# Mutating a minibinder against an HD-GYP domain protein

The starting design is a 63-residue minibinder that lays its first and third helices against a mostly helical surface of its target, an HD-GYP domain-containing protein from a Candidatus Rokubacteria bacterium.

Target: MAARIDGGSGDELTGAYRRLNAAYQQTLRYAEDVRRLYQQVQRAIYQSLLGLANALEAKDAYTKGHSERVGAWSRGVAAALGLSPADIDMIGRAGLLHDIGKIGIPEAVLRKPGPLENEEWMVMRNHPLIGAQIVAPFDFFAAGALMIRHHHERGDGSGYPDGLVGDEIPIGSRIIAVADVYDALTSSRPYRAALPHATVIARLGEAAGRTLDEDAVVAFVDLIQTLSTTGPDVGARPVQSATGRPPLR

Starting design: EEDEEFDLLRLKIFYSILVYAKKNGILKLSEEEIEDMYKEAASAGDDSFEKFQEKFEKAYRKQ

A model of the two together, with the target as the first chain:
């Protein structure tokens, strides 16, 4: 027992220090394990919600990729507006899930090959509320639930479900609305061809400061034009696409 | 790549979301139909979550 050779108290103090350090290190490992488990559960919830949303989009060529584009563009706009990393992430996730409430809309209304009648619109207008209701049980997503609820509010109060005006609308909802309008107008529909990029940009500009958030529109337009810009030779103007479509179409 | 525990967790959470949606009048599927889809998907082994998603999509389209 080498510890006894030096009078014992030095070895006892060393032993006590080792036990204290081991307990401290074990506490750090427990904290890391709890954090990892919490993140794993959140990821599983989020992926399950995406699985639900993706089931809605899987067999409709007109809506394929819509949620991914809206999510990605919303994230980009939030970043351009200087929002925190946590807000950017939440807005991107809410954009991916914004239409999840359509699962509660009857197929005949959801997939109607023409314009909706007034009664059918009353039913369709429930999807933001239904979407918020689906995600409401998950506290970590509470801000996202509000963004989903209000993504069809319009700055002039003509939107739904609550008729919020201006800054009463969560910033994430205002961002998602711009991306959603752009994608809807630039996408082909059974009863309407996709509008040219330039036409849609002009329409966003007309809506800015009225039905759509002006700062979100400005940031979105800058983002989309930057993504479509090629780097031609020095002095040359950017090459314009003859189709006006996003590169992924 | 996902652990078997994580895949099972996704499967159970998806099941719970569907039951919640049914109980709140969002879905017209019965709890029995949801449970049957879950059990069939859970017994599939590989890709059980994706199979549950596929079964749900088919059942949802019949509403």
């Amino acid at each position: 027992m080498a510890a006894r050779i030096d009078g014992g108290s030095g070895d006892e103090l060393t032993g006590a220090y080792r036990r204290l350090n081991a307990a401290y290190q074990q506490t750090l490992r427990y904290a890391e394990d709890v954090r990892r488990l919490y993140q794993q559960v959140q990821r599983a919830i989020y992926q399950s919600l995406l699985g639900l949303a993706n089931a809605l989009e899987a067999k409709d060529a007109y809506t394929k990729g819509h949620s991914e584009r809206v999510g990605a563009w919303s994230r980009g706009v939030a970043a351009a507006l200087g929002l925190s990393p946590a807000d950017i992430d939440m807005i991107g996730r809410a954009g991916l899930l914004h239409d999840i409430g359509k699962i509660g809309i009857p197929e005949a209304v959801l997939r109607k090959p023409g314009p909706l009648e007034n009664e059918e619109w009353m039913v369709m207008r429930n999807h933001p509320l239904i979407g918020a209701q689906i995600v409401a049980p998950f506290d970590f997503f509470a801000a996202g639930a509000l963004m989903i609820r209000h993504h069809h509010e319009r700055g002039d109060g003509s939107g739904y479900p609550d008729g919020l005006v201006g800054d009463e609308i969560p910033i994430g909802s205002r961002i998602i609305a711009v991306a959603d309008v752009y994608d809807a107008l630039t996408s082909s529909r059974p009863y309407r061809a996709a509008l040219p990029h330039a036409t849609v940009i002009a329409r966003l500009g007309e809506a800015a400061g009225r039905t759509l958030d002006e700062d979100a529109v400005v940031a979105f337009v800058d983002l989309i034009q930057t993504l479509s810009t090629t780097g031609p030779d020095v002095g040359a103007r950017p090459v314009q696409s003859a189709t006006g479509r996003p590169p992924l179409r | 790549e996902e652990d078997e525990e994580f895949d099972l967790l996704r499967l159970k959470i998806f099941y719970s979301i569907l039951v919640y949606a049914k109980k709140n009048g969002i879905l017209k599927l019965s709890e029995e139909e949801i449970e049957d889809m879950y059990k069939e998907a859970a017994s599939a082994g590989d890709d059980s979550f994706e199979k549950f998603q596929e079964k749900f999509e088919k059942a949802y389209r019949k509403q």

The binder's first helix follows the target from Gln40 to Leu52 and reaches Gln133, Pro137 and Phe138. The following loop meets target Ile103, Ile130 and Gln133, while the third helix covers target residues from Ser48 to Lys59 and around Ile103. All structures and outcomes here come from computation, and none from laboratory measurement.

Each mutant is compared with the baseline, the best design so far.

## Glu1→Met

What does methionine do at the binder's N-terminus? It is predicted to strengthen binding and joins the baseline. Glutamate has no lasting contact, whereas Met1 rests against target Gln40, plausibly anchoring the chain end. Distant contacts shift too, and binder Arg61 loses its salt bridge to target Glu107, so the cause may not be purely local.

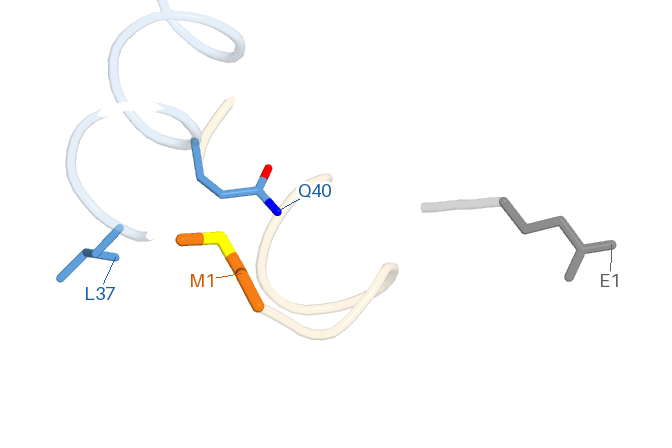
Glu1→Met beside target Leu37 and Gln40, with the old binder overlaid on the new pose, the old side chain gray, the new one orange and target residues blue. Only one of the repeated predictions is pictured each time, with dashes for its possible hydrogen bonds; the discussion ignores those that don't recur across predictions.

## Arg10→Tyr

How does tyrosine fare at this first-helix position? The mutant comes out behind in the prediction. Both residues touch target Ala44 and Gln47, but arginine also hydrogen-bonds to Gln47 and makes a backbone hydrogen bond with Ser48. Tyrosine adds target Arg43 but loses both bonds, probably a poor exchange.

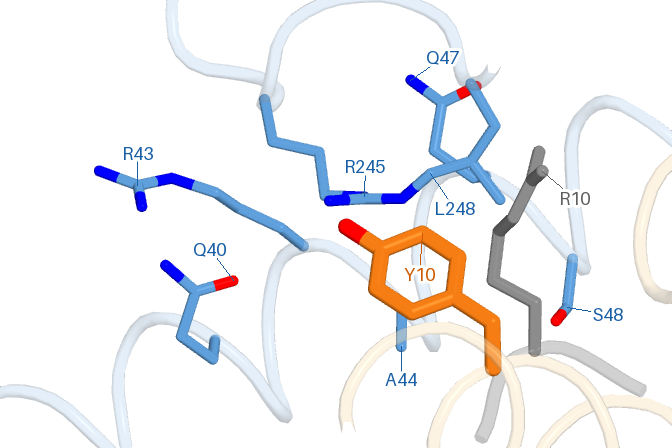
Arg10→Tyr with target residues including Arg43, Ala44, Gln47 and Ser48.

## Tyr20→Trp

What follows from a larger ring late in the first helix? Predicted affinity falls. Tyrosine touches target Pro137 and hydrogen-bonds to the backbone of Gln133. Tryptophan contacts both, plus Ile134, without that bond, and binder Asn24 and Ile26 lose their hold on Gln133. Its bulk may disturb these neighbors.

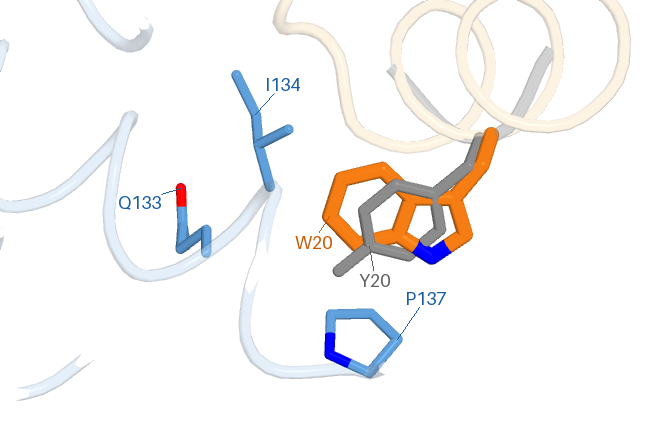
Tyr20→Trp near target Gln133, Ile134 and Pro137.

## Arg61→Tyr

Does replacing a charge near the third helix's end matter? The prediction is about level, so arginine stays. Arg61 only grazes target Lys59 and Glu107, while tyrosine lies against Lys59 and Arg111 and hydrogen-bonds to the backbone of Leu56. The contacts do not explain why this brings no gain.

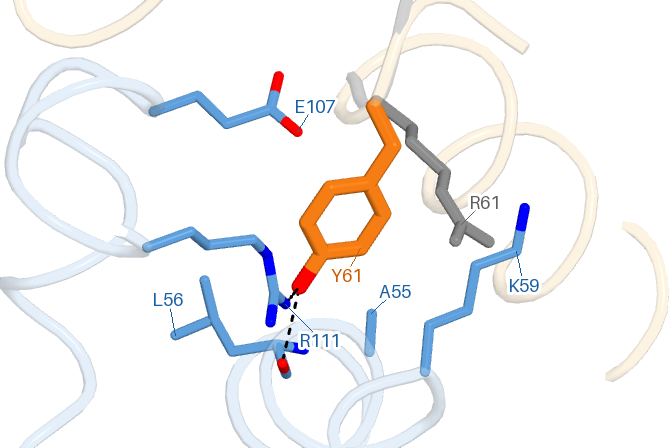
Arg61→Tyr among target Ala55, Leu56, Lys59, Glu107 and Arg111.

## Phe14→Trp

What happens with tryptophan in the middle of the first helix? The mutant is far inferior by the score. Phenylalanine sits on target Ser48, Gly51 and Leu52, and tryptophan keeps only the last two. Binder Ile17 also leaves Ser48, and binder Gln53 leaves Gly51, suggesting that the larger ring shifts both binder helices.

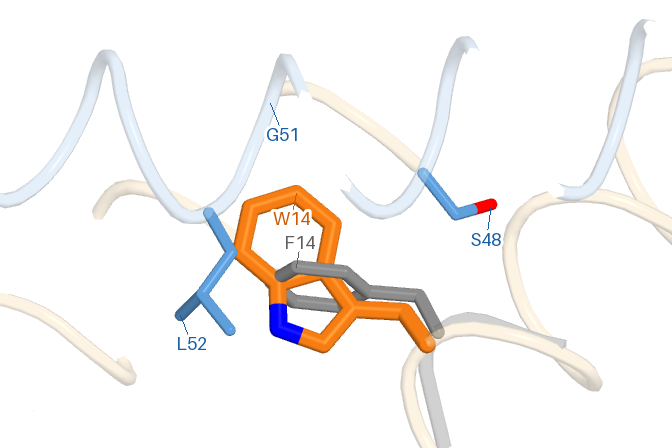
Phe14→Trp facing target Ser48, Gly51 and Leu52.

## Ile26→Trp

And tryptophan in the loop after the first helix? This mutant comes out ahead in the prediction and becomes the baseline, with Met1 retained. Trp26 keeps isoleucine's contacts with target Ile130, Gln133 and Ile134 and adds Gly104, while binder Leu27 regains target Ile103. Glycine has no side chain, so it may leave room for a broad ring to lie against the backbone.

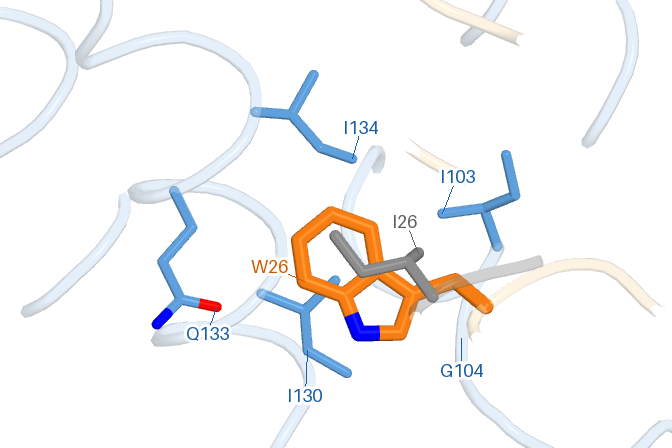
Ile26→Trp amid target Ile103, Gly104, Ile130, Gln133 and Ile134.

## Ile17→Val

What does removing one carbon from this first-helix residue do? Predicted affinity hardly moves, and isoleucine remains. Ile17 presses on target Ser48 and Leu49, whereas valine merely brushes Leu49, Leu52, Ile134 and Phe138. Close packing here apparently adds little.

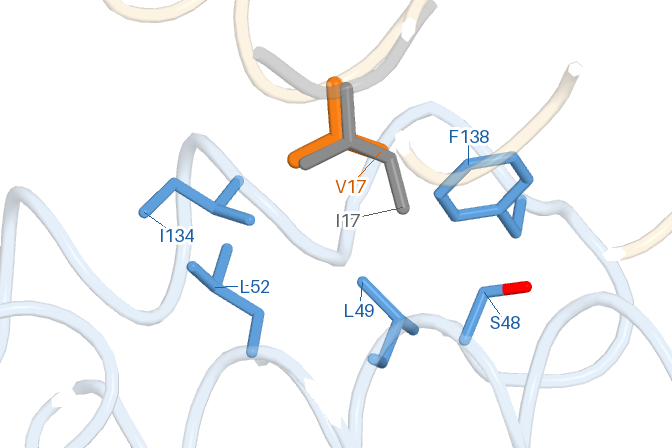
Ile17→Val with target Ser48, Leu49, Leu52, Ile134 and Phe138.

## Tyr20→Phe

How much does the hydroxyl of binder Tyr20 matter? The mutant is comparable by the score and is not adopted. Phenylalanine cannot hydrogen-bond to the backbone of target Gln133, and it only skims that residue and Ile134. The bond therefore seems dispensable, making bulk the likelier reason for tryptophan's earlier setback here.

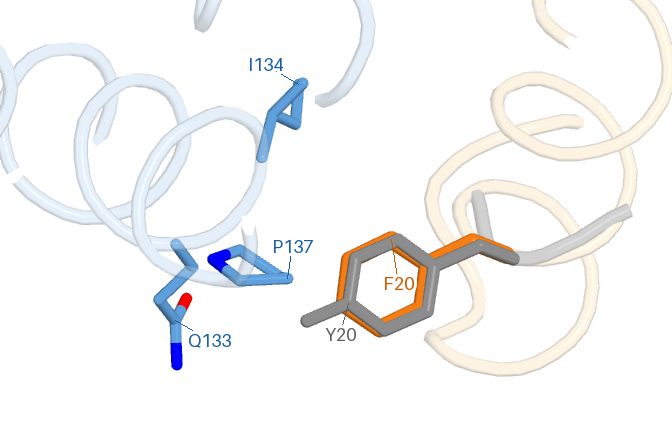
Tyr20→Phe beside target Gln133, Ile134 and Pro137.

## Arg10→Lys

What if binder position 10 takes another positive residue? Predicted binding is essentially unchanged, and Arg10 stays. Lysine reproduces the packing against target Ala44 and Gln47 and the hydrogen bonds with Gln47 and Ser48. Set beside the tyrosine result, this suggests that a long, flexible hydrogen-bond donor suits the site.

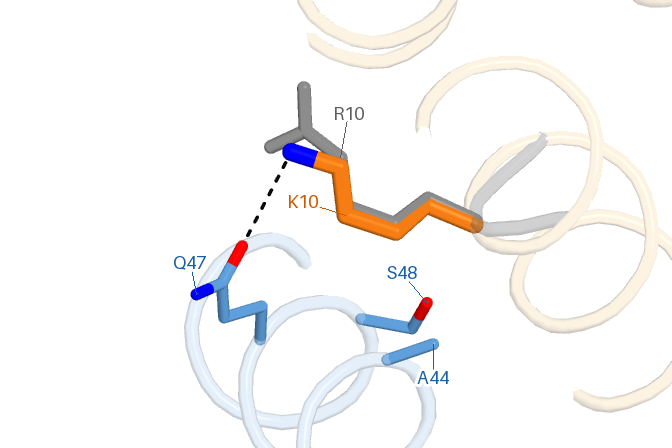
Arg10→Lys next to target Ala44, Gln47 and Ser48.

## Glu57→Ile

How does the third helix respond to a hydrophobic residue in place of an acid? The mutation is predicted to weaken binding. Isoleucine keeps glutamate's contact with target Ala55 and adds Leu56, but binder Gln53 and Arg61 lose hydrogen bonds to the target backbone. Arg61 also loses its bonds in neutral mutants, so the bond from Gln53 to target Gly51 is the stronger suspect. Isoleucine's branched shape may also suit the helix less well.

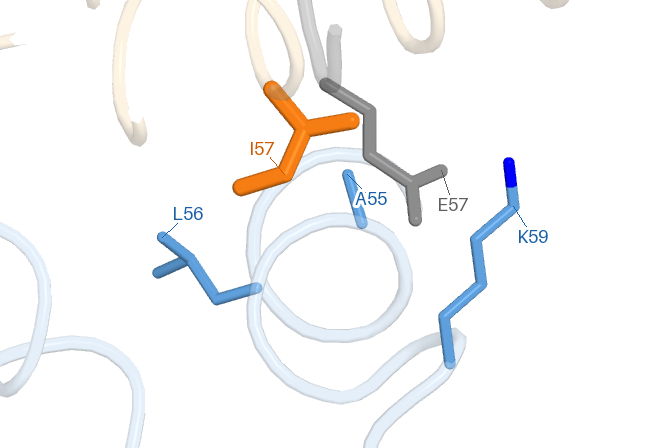
Binder Glu57→Ile near target Ala55, Leu56 and Lys59.

## Val19→Leu

Does a longer aliphatic side chain at this first-helix position change anything? The two designs roughly tie in the prediction, so valine is kept. Neither residue makes a lasting contact with the target, which fits the lack of effect.

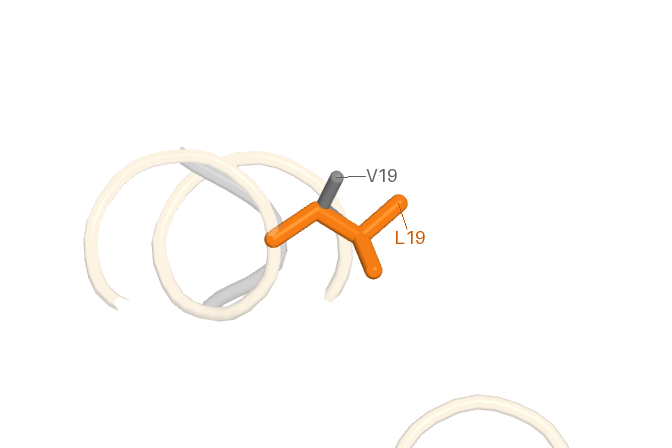
Val19→Leu, with no target residue near enough to draw.

## Leu18→Phe

What about an aromatic ring one position earlier? Predicted affinity falls sharply. Leucine scarcely reaches target Leu52, while phenylalanine settles against it. Meanwhile, binder Tyr60 loses its hydrogen bond to the backbone of target Ile103, and binder Arg61 again loses its bonds. The ring may crowd the binder's core and displace the third helix.

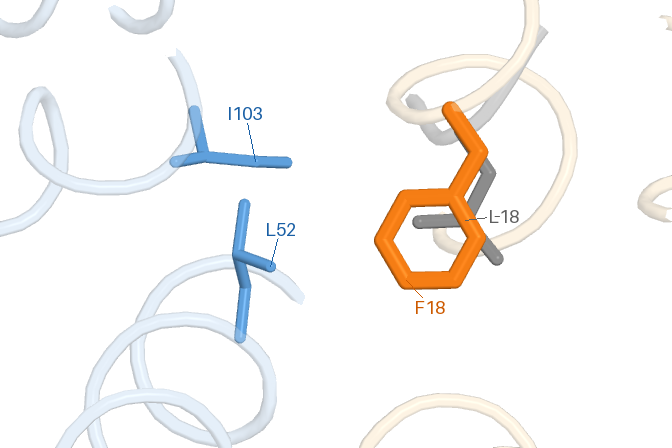
Leu18→Phe with target Leu52 and Ile103.

## Phe14→Trp with Trp26 present

Does this mutation behave differently on the newer baseline? It again comes out behind in the prediction, though less severely. Tryptophan keeps target Leu52 but trades Ser48 for Gly51. Binder Ile17 once more leaves Ser48, and binder Gln53 loses its hydrogen bond to Gly51, supporting the idea that space is tight.

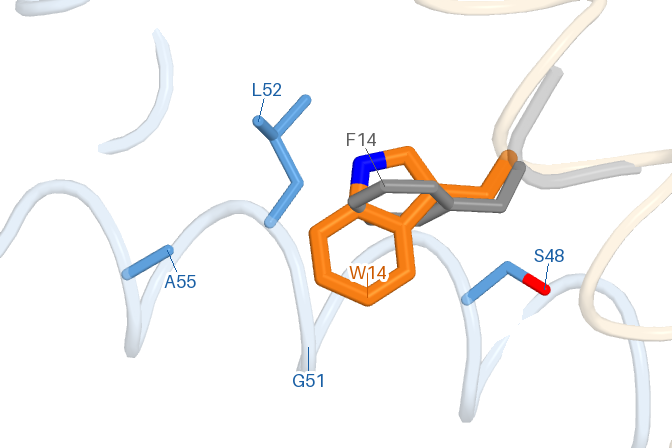
Phe14→Trp beside target Ser48, Gly51, Leu52 and Ala55.

## Phe6→Ser

What does a small polar residue do early in the first helix? The mutant is inferior by the score. Phenylalanine covers target Arg43, Ala44 and Gln47, and serine holds none of them. The ring probably fills the space over the small alanine, between its longer neighbors.

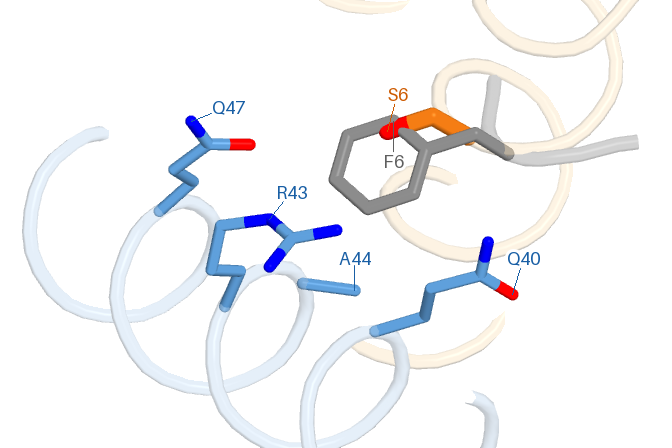
Phe6→Ser near target Gln40, Arg43, Ala44 and Gln47.

## Phe14→Leu

How does binder position 14 take a smaller hydrophobic residue? Predicted affinity holds about steady, and the baseline stands. Leucine gives up target Ser48 but keeps Leu52. Neither the ring nor its Ser48 contact seems essential, which points to size as tryptophan's problem.

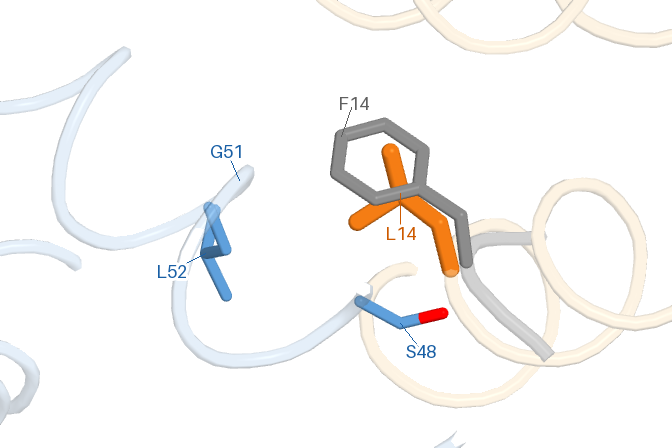
Phe14→Leu facing target Ser48, Gly51 and Leu52.

## Glu1→Met/Ile26→Trp

The best design overall carries Glu1→Met/Ile26→Trp. It comes out far ahead of the start in the prediction, and its interface is modelled with confidence.

Final design: MEDEEFDLLRLKIFYSILVYAKKNGWLKLSEEEIEDMYKEAASAGDDSFEKFQEKFEKAYRKQ

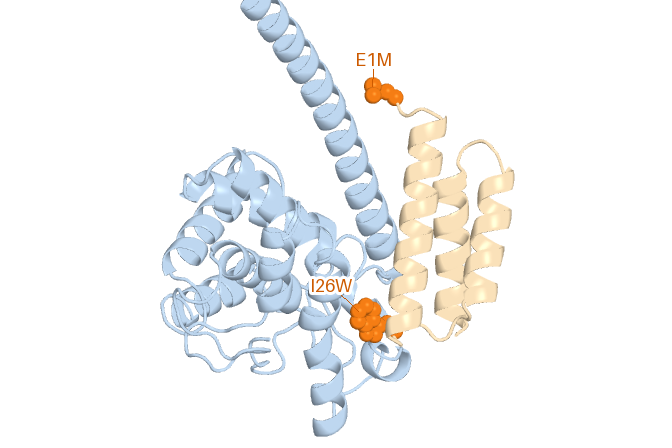
The final complex, with the target pale blue, the binder pale orange and the side chains from Glu1→Met/Ile26→Trp as orange spheres.

## What the target wants

Along the target helix from Gln40 to Leu52, the predictions favor methionine over glutamate at binder position 1, although its Gln40 contact does not persist in the final model. They also favor phenylalanine over serine at 6, arginine or lysine at 10, and phenylalanine or leucine at 14. In the binder's loop, they prefer a broad ring at 26, spanning target Gly104, Ile130 and Ile134.

Binder position 17 tolerates isoleucine or valine, and 20 tolerates tyrosine or phenylalanine. Binder Leu9, Ile13, Leu27, Phe49, Gln53, Phe56 and Tyr60 also carry the modelled interface, but no mutant tests them.

The predictions disfavor tryptophan at binder positions 14 and 20, phenylalanine at 18, tyrosine at 10 and isoleucine at 57. Added bulk appears useful where the target leaves room, and costly where it unsettles the binder's helices.